Antibody Fv variants against ribosomal protein bL27

The starting design is an antibody Fv that sits against the strands and loops of large ribosomal subunit protein bL27 from Phytoplasma australiense, using both its heavy chain (HC) and its light chain (LC). All structures and binding effects here are model predictions, not experimental findings.

Target sequence: ASKKGAGSTRNGRDSHSKRLGAKLSDGQIAKAGSIIYRQRGTKIYPGFNVGLGGDDTLFAKISGIIKYESKRGNRKKVSVYPQ

Starting design: VH: EVQLVESGGGLVQPGGSLRLSCAASGFNFSIYYMNWVRQAPGKGLEWVGEIQNKYGGYTTHYAESVKGRFTISRDDSKNSLYLQMNSLKTEDTAVYYCAREMSGFLSGINSEYNKSPWGQGTTVTVSS VL: DIVMTQTPLSLSVTPGQPASISCKSSQSLEVLEGIYYLNWVLQKPGQSPQRLIYEASNRDSGVPDRFSGSGSGTDFTLKISRVEAEDVGVYYCMQDTDDITFGQGTKLEIK

Predicted structure:
């Protein structure tokens, strides 16, 4: 049912949070072109073999293993390494 | 099938040297950071140091207690991790474990990084 | 170095009863909003350590659901809802935001 205002909808559902965040996790195998992380602003930066889209979406440039890195005060980043 | 096997432990006098090896199998060794962790008899776990992968330039980091005396290296073509221990002290007596990096940032269930293998350890005893 | 403080250091628990272990870090372990580089590791008698929980609250594959992790910032808790005989060993919290550091360990024994 898509009628607005005719019935109640479930309160407290935040569909916005379902669109942002990690789409592929650390250690997962990505295919080239896959979206890795969706964000507003660059909370995570592109590392090796990762591209940054116009909306700050991070995507795999190659197929491989995803590694998120945030050690030793370095900028948070995600890389894709060849298998 | 993921395995890490340490070797090279033994009895050595203070001031001596010893080289530990860790043979890796069942995973792509070359992309992981690797760690040495030790455990003195009856004591807790103590991190010794790490070595990064080739994309990190094989950068090493060490616990303050071992800096200048211990050197971590790796040979990705042999799937091997090494710990060269010089100027050994009695407080270096411990079981030494090699371990693949233990935390993945944003790790997923069933990802390659959700397996945090440790070796079985090799015993180093430093005594007169 | 980031100091990790565990309490208690020893637990003696009747089988089937719950157990709870606290871990406090000297600084925040947050690496991204809501994501904490806090792990729980178990070393059973005579065995190598094995990771149980990563990112504060996620169970590793094969870890029973009676184990749960919680917490944020600098305060973390591991709970075992019903302790079983195979749960004996030493539990460590550890952080990996910088050079790895471990808590002192909590020895769990069956009463």
């Amino acid at each position: 049912a898509s009628k607005k205002g005719a019935g109640s909808t479930r309160n407290g559902r935040d569909s916005h949070s379902k669109r942002l965040g990690a789409k592929l996790s650390d250690g997962q195998i990505a295919k080239a072109g896959s979206i890795i992380y969706r964000q507003r602003g660059t909370k995570i930066y592109p590392g090796f073999n990762v591209g940054l889209g116009g909306d700050d979406t991070l995507f795999a440039k190659i197929s491989g293993i995803i590694k998120y890195e945030s050690k030793r005060g370095n900028r948070k980043k995600v890389s894709v390494y060849p298998q | 099938e993921v395995q890490l096997v340490e070797s090279g432990g033994g009895l050595v006098q203070p001031g001596g040297s010893l080289r530990l090896s860790c043979a890796a199998s069942g995973f792509n060794f070359s992309i992981y950071y690797m760690n040495w962790v030790r455990q003195a008899p009856g004591k807790g776990l103590e991190w010794v140091g790490e070595i990064q992968n080739k994309y990190g330039g094989y950068t090493t980091h060490y616990a303050e207690s071992v800096k200048g005396r211990f050197t971590i290296s790796r040979d990705d073509s042999k799937n091997s991790l090494y710990l060269q221990m010089n100027s050994l002290k009695t407080e270096d007596t411990a079981v030494y474990y090699c371990a693949r990096e233990m935390s993945g940032f944003l790790s997923g269930i069933n990802s390659e990084y959700n397996k945090s293998p440790w070796g079985q350890g090799t015993t180093v005893t430093v005594s007169s | 170095d980031i100091v990790m403080t565990q309490t208690p250091l020893s637990l003696s628990v009747t089988p089937g009863q719950p157990a709870s272990i606290s871990c406090k870090s000297s600084q925040s372990l947050e690496v991204l909003e809501g994501i904490y580089y806090l792990n729980w590791v178990l070393q059973k008698p005579g065995q190598s350590p094995q990771r149980l929980i990563y990112e504060a609250s996620n169970r590793d594959s094969g870890v029973p659901d009676r184990f749960s992790g919680s917490g944020s910032g600098t305060d973390f808790t591991l709970k075992i809802s019903r302790v079983e005989a195979e749960d004996v060993g030493v539990y460590y919290c550890m952080q990996d935001t910088d050079d790895i550091t471990f808590g002192q360990g909590t020895k769990l024994e069956i009463k």

Numbering is sequential along each chain, with no antibody scheme applied. Binder residues are marked HC or LC, and all others belong to the target.

The third HC loop lays HC Phe105 against Ile44 and Tyr68, HC Leu106 against Ala22, Tyr37 and Tyr68, and HC Tyr113 against Asp26, Gly27 and Ile65. HC Tyr55 rests on Phe48 and Tyr81, while acidic residues from both chains pair with Lys43, Lys67, Lys71 and Arg72. Each mutant is built on and compared with the template, the best design so far, which is initially the starting design.

The first mutant combines LC Tyr37Asp and LC Asp98Gly. In the template, LC Tyr37 only grazes Ser70, while LC Asp98 lies against Arg72 and forms a salt bridge with it. The upshot is that this mutant is predicted to bind far worse, and the template stays. It cannot be placed reliably on the target, so contacts do not explain the loss or assign it to either substitution.

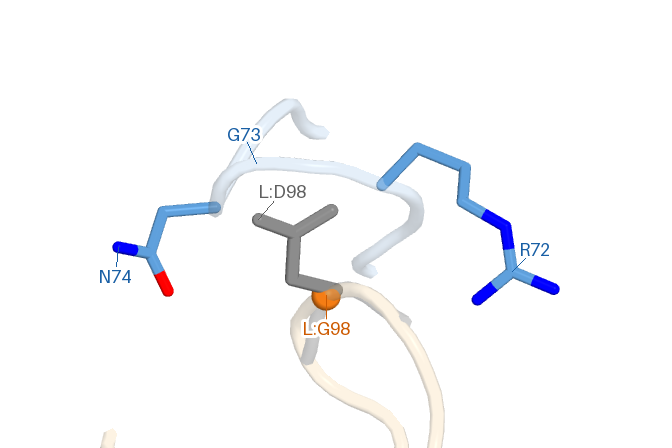
LC Asp98Gly near target Arg72, Gly73 and Asn74, with the old binder overlaid on the new pose, the old side chain gray, the new residue orange and the target residues blue. Throughout, dashed lines are the polar contacts of just the one model drawn; the discussion ignores those that don't recur across predictions.

The next mutant pairs HC Phe105Leu with HC Ser111Asp. The phenylalanine contacts Ile44 and Tyr68, and the serine touches Gly27 and hydrogen-bonds to the Asp26 backbone. Predicted engagement of the target wanes, and neither substitution is kept. The new pose is uncertain. A smaller hydrophobic side chain and a carboxylate brought close to Asp26 are both plausible costs.

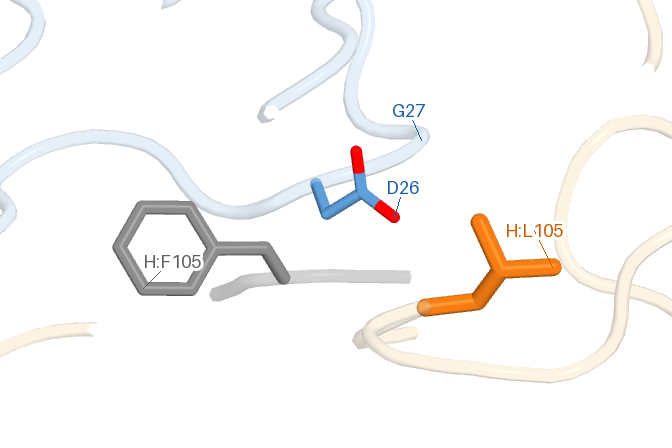
HC Phe105Leu with target Asp26 and Gly27, the old binder overlaid on the new pose.

HC Glu50Gln, HC Tyr55Trp, HC Ser107Asn and LC Leu32Glu come together. HC Glu50 pairs with Lys71 and Arg72, HC Tyr55 covers Phe48 and Tyr81, HC Ser107 brushes Ser25 and Asp26, and LC Leu32 meets Tyr37, Ile44 and Lys76. Computed against the template, the outcome is strongly negative for binding, and the set is dropped. No dependable pose emerges. Neutralizing a salt-bridging acid and placing a charge on a largely hydrophobic patch may both contribute.

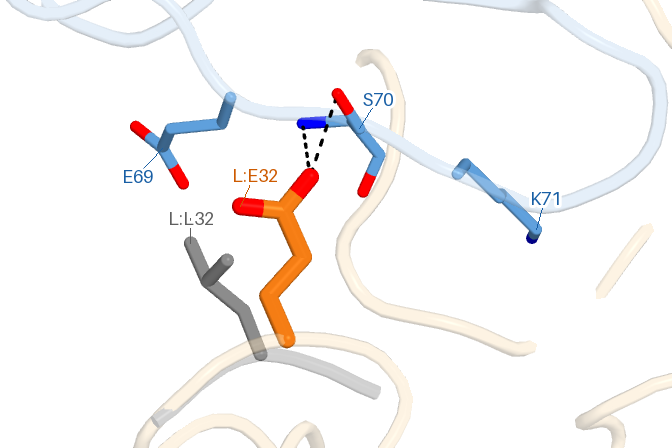
LC Leu32Glu with target Glu69, Ser70 and Lys71, the old binder overlaid on the new pose.

Another mutant carries HC Asn53Met, HC Gly108Tyr, LC Val31Gln and LC Asp99Glu. HC Asn53 lightly touches Tyr81, as HC Gly108 does Ser25 and Asp26. LC Val31 has a backbone hydrogen bond to Lys76, and LC Asp99 pairs with Arg72. Modelled binding here is much weaker than that of the template, which stands. The mutant's position is unresolved, so crowding by a tyrosine in place of glycine is only one possible cause.

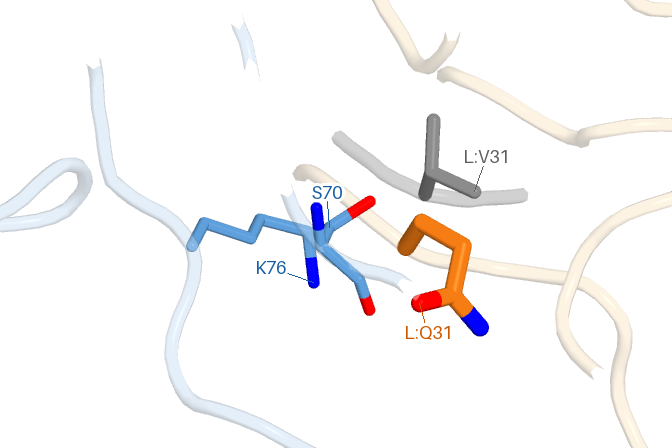
LC Val31Gln with target Ser70 and Lys76.

HC Asn28Thr and HC Glu112Pro are then combined with LC Leu32Phe and LC Tyr37Asp. LC Leu32 sits on Tyr37, Ile44 and Lys76. The others make only marginal contact: HC Asn28 with Pro82 and Gln83, HC Glu112 with Gly27, and LC Tyr37 with Ser70. The mutant is predicted to bind far better and becomes the template.

LC Phe32 now covers Tyr37, Lys43 and Ile44, while HC Thr28 and HC Pro112 remain peripheral and LC Asp37 has no lasting contact. Elsewhere, HC Phe105 extends to Glu69 and Lys76, HC Ile31 gains a backbone hydrogen bond to Lys67, and LC Val31 loses its bond to Lys76. An aromatic ring may fill the Ile44 patch better than leucine, and proline may stiffen the third HC loop, but no single substitution can be credited. LC Tyr37Asp also appears in the first mutant, so a poor combination need not rule out each of its members.

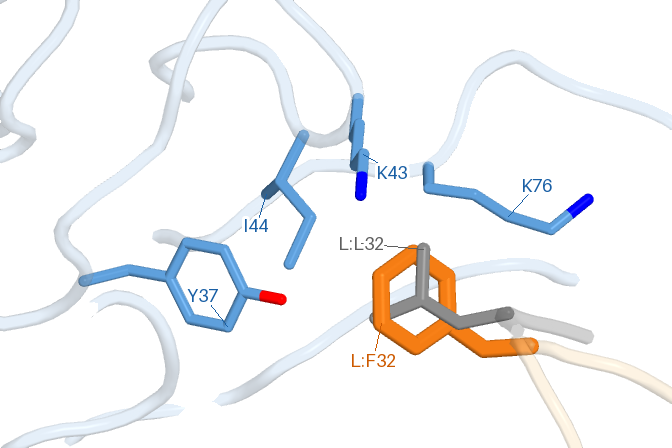
LC Leu32Phe with target Tyr37, Lys43, Ile44 and Lys76.

HC Tyr33Lys, made alone, replaces a ring that rests on Lys71 in this template. On balance, the prediction is that it probably binds worse, and it is not kept. The new lysine lies near Lys71, HC Glu50 loses its salt bridges to Lys71 and Arg72, and HC His61 loses its hydrogen bond to Arg72. Repulsion between like charges may unsettle this region.

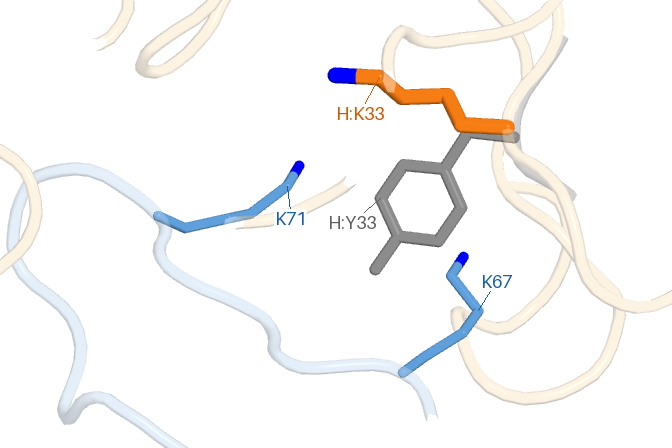
HC Tyr33Lys with target Lys67 and Lys71.

HC Gly108Ser is next paired with LC Asp98Gly. The HC glycine skims Ser25 and Asp26, and the LC aspartate forms a salt bridge with Arg72. Predicted engagement intensifies, and both substitutions enter the template. HC Ser108 still only skims the same residues, and LC Gly98 hardly reaches Arg72, so the contacts do not explain the gain. This salt bridge appears dispensable, perhaps because other acids also serve Arg72.

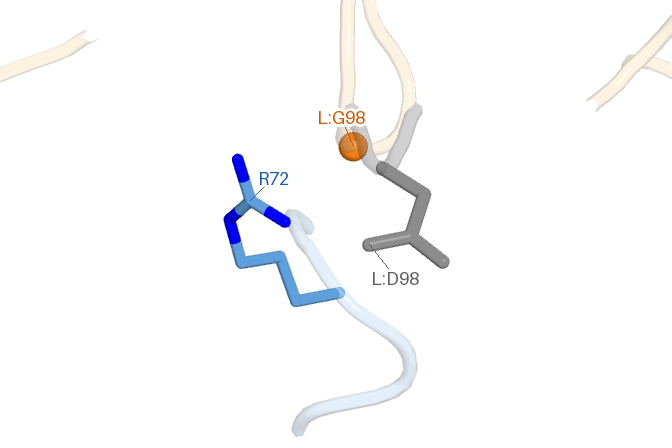
LC Asp98Gly with target Arg72.

HC Glu101Lys reverses the charge of a residue that pairs with Lys67 and Lys71. Computed against the template, the result is negative for binding, and the glutamate stays. HC Lys101 sits close to Lys71, and the salt bridge between HC Glu50 and Arg72 disappears. As at HC position 33, a positive charge seems ill suited to this basic surface.

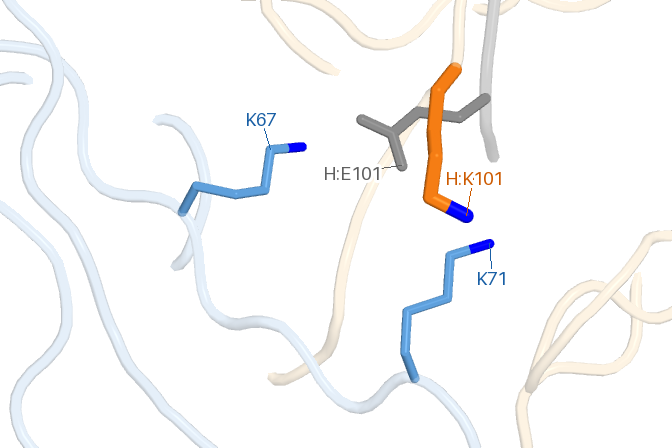
HC Glu101Lys with target Lys67 and Lys71.

A further mutant joins HC Tyr33Lys to LC Phe32Leu, LC Gly34Asp and LC Thr97Leu. HC Tyr33 leans on Lys71, and LC Phe32 on Tyr37, Lys43 and Ile44. LC Gly34 has no stable contact, and LC Thr97 shares a backbone hydrogen bond with Arg72. This mutant's expected binding is weaker than the template's, and it is set aside. HC Lys33 again approaches Lys71, and LC Leu32 contacts only Lys76. LC Asp34 finds no partner, while LC Leu97 preserves the backbone bond. Repulsion and reduced hydrophobic coverage are the likeliest costs.

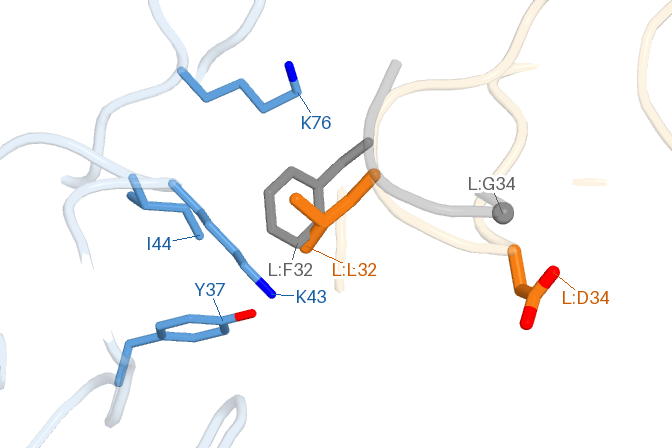
LC Phe32Leu and LC Gly34Asp with target Tyr37, Lys43, Ile44 and Lys76.

HC Tyr113Glu is made together with LC Gly98Asp. The tyrosine lies across Gly27, Ile29 and Ile65 and hydrogen-bonds to Gln83, while the glycine just reaches Arg72. The mutant is predicted to bind worse and is not adopted. LC Asp98 regains its salt bridge, but HC Glu113 makes no persistent contact. A carboxylate is probably a poor replacement for a ring lying on isoleucines, although the LC reversion may share the cost.

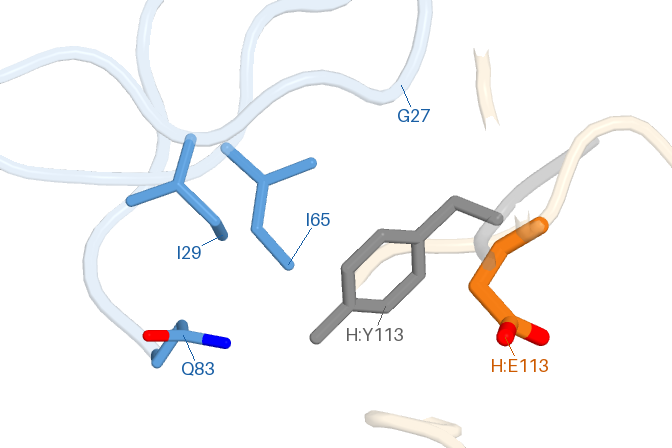
HC Tyr113Glu with target Gly27, Ile29, Ile65 and Gln83.

HC Phe105Leu and LC Phe32Leu change two rings that meet at Ile44. The HC ring also contacts Tyr68, Glu69, Ser70 and Lys76, and the LC ring Tyr37 and Lys43. The net result is far worse predicted binding, so both rings stay. HC Leu105 holds only Tyr68, LC Leu32 lets go of Tyr37, and HC Leu106 loses its backbone hydrogen bond with Asp26. Since leucine is also hydrophobic, this surface seems to need the breadth of an aromatic ring at one or both positions.

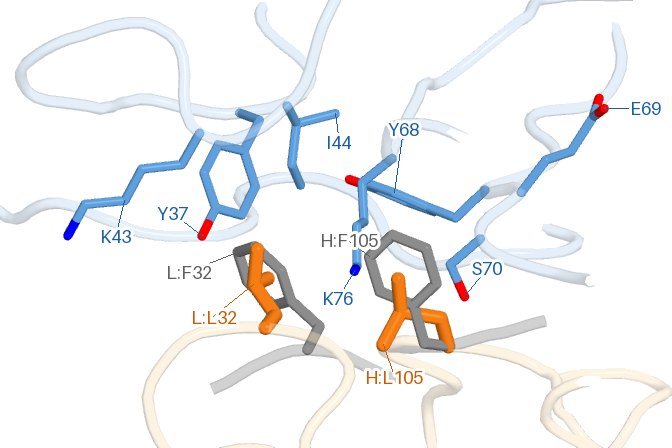
HC Phe105Leu and LC Phe32Leu with target Tyr37, Lys43, Ile44, Tyr68 and Lys76.

HC Tyr33Glu, HC Leu106Ser, HC Tyr113Phe and LC Val31Phe form the next mutant. HC Tyr33 touches Lys71, and HC Leu106 nestles against Ala22, Tyr37 and Tyr68 while bonding to the Asp26 backbone. HC Tyr113 contacts Gly27, Ile29, Ile65 and Gln83, and LC Val31 grazes Ser70 and Lys76. Modelled engagement falls sharply, and the template is unchanged.

HC Glu33 gains a salt bridge with Lys71, and LC Phe31 engages Lys76. However, HC Ser106 touches only Asp26, without the backbone bond, and HC Phe113 loses Ile29 and the hydrogen bond to Gln83 while picking up Asp26 and Lys67. Losing the leucine's hydrophobic anchorage and the tyrosine's hydroxyl plausibly outweighs the gains.

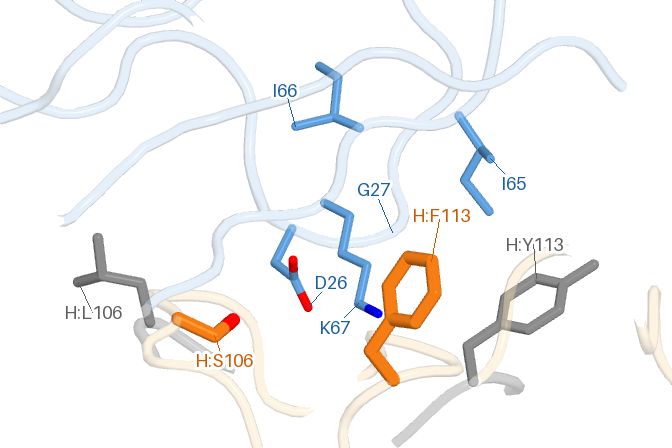
HC Tyr113Phe and HC Leu106Ser with target Asp26, Gly27, Ile65, Ile66 and Lys67, the old binder overlaid on the new pose.

LC Phe32Leu is then paired with LC Glu33Pro. The ring covers Tyr37, Lys43 and Ile44, and the glutamate forms a salt bridge with Lys43. Relative to the template, the computed effect on binding is negative, and neither is retained. LC Leu32 contacts Ile44 and Lys76, and LC Pro33 makes no steady contact, so neither holds Lys43. Reduced packing, the missing salt bridge and proline's constraint on the loop could each matter.

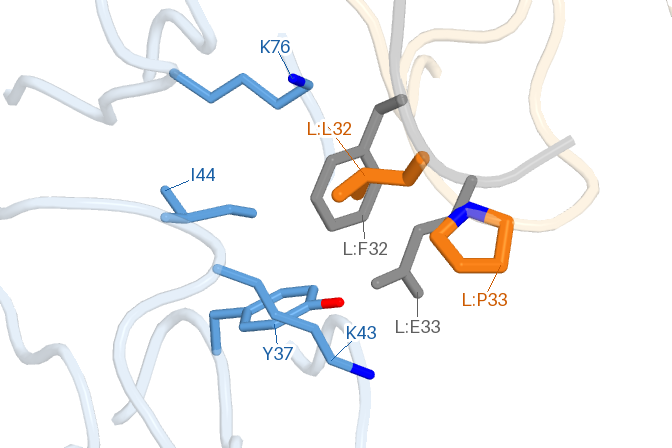
LC Phe32Leu and LC Glu33Pro with target Tyr37, Lys43, Ile44 and Lys76.

LC Asp96Ser alone replaces an acid that pairs with Lys71. Predicted binding is on par with that of the template, which keeps its aspartate. LC Ser96 makes a backbone hydrogen bond to Lys71, and contacts elsewhere are both gained and lost. These exchanges may offset the missing salt bridge, or the bridge may contribute little.

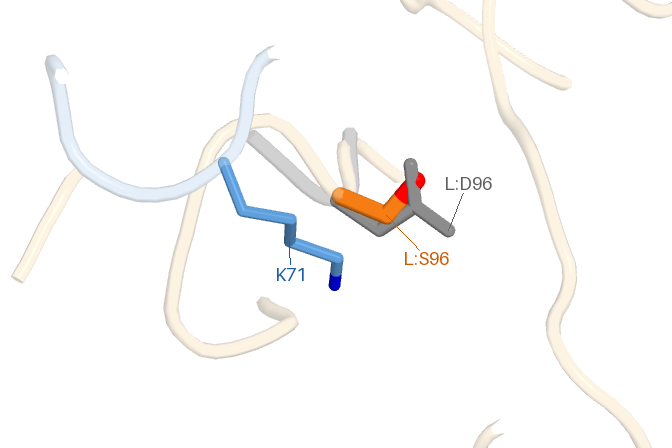
LC Asp96Ser with target Lys71.

HC Glu101Tyr puts a neutral ring in place of the acid that pairs with Lys67 and Lys71. The mutant is predicted to bind better and becomes the template. HC Tyr101 has no consistent target contact, but neighboring HC Met102 now lies against Lys67 and Tyr81 and makes a backbone hydrogen bond to Lys67. HC Ile31 gives up its own bond to Lys67, and both it and HC Thr28 lose their packing against Ile65. The benefit is probably indirect, through a change in how the loop sits. Together with the lysine mutant, this suggests that the position can do without an acid but disfavors a positive charge.

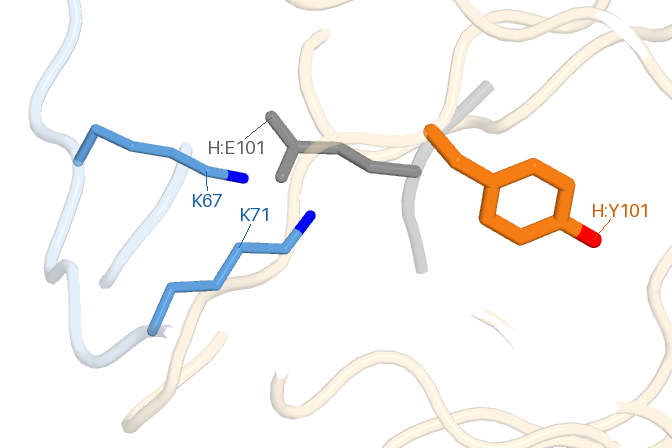
HC Glu101Tyr with target Lys67 and Lys71.

This template is the best design of the series, with a confidently modelled interface and far better predicted binding than the starting design. It carries HC Asn28Thr, HC Glu101Tyr, HC Gly108Ser, HC Glu112Pro, LC Leu32Phe, LC Tyr37Asp and LC Asp98Gly.

Final design: VH: EVQLVESGGGLVQPGGSLRLSCAASGFTFSIYYMNWVRQAPGKGLEWVGEIQNKYGGYTTHYAESVKGRFTISRDDSKNSLYLQMNSLKTEDTAVYYCARYMSGFLSSINSPYNKSPWGQGTTVTVSS VL: DIVMTQTPLSLSVTPGQPASISCKSSQSLEVFEGIYDLNWVLQKPGQSPQRLIYEASNRDSGVPDRFSGSGSGTDFTLKISRVEAEDVGVYYCMQDTGDITFGQGTKLEIK

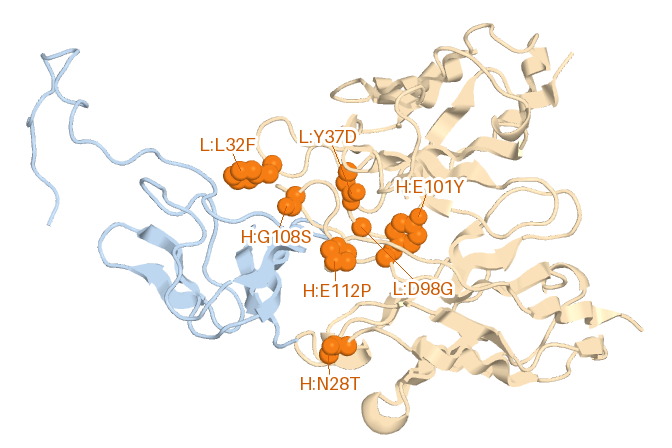
The whole final complex, with the target pale blue, the binder pale orange and the side chains that differ from the starting design as orange spheres.

The predictions favor a binder that covers target Tyr37, Ile44 and Tyr68 with large hydrophobic side chains: phenylalanine at HC 105 and LC 32, and leucine at HC 106. They also favor tyrosine at HC 113, which spans Ile29 and Ile65 and hydrogen-bonds to Gln83. These preferences rest on mutants with several substitutions. In the final model, HC Tyr55 and HC Met102 add packing around Tyr81, and the third HC loop holds Asp26 through hydrogen bonds.

Along the basic surface, the favored design keeps acids at LC 33 for Lys43 and at HC 50 and LC 99 for the Lys71 and Arg72 region. Not every salt bridge is needed, since LC 96 tolerates serine, LC 98 accepts glycine alongside HC Ser108, and HC 101 does better with tyrosine. The predictions argue against lysine near Lys71, at HC 101 and probably HC 33, and against making the hydrophobic anchors smaller, polar or charged.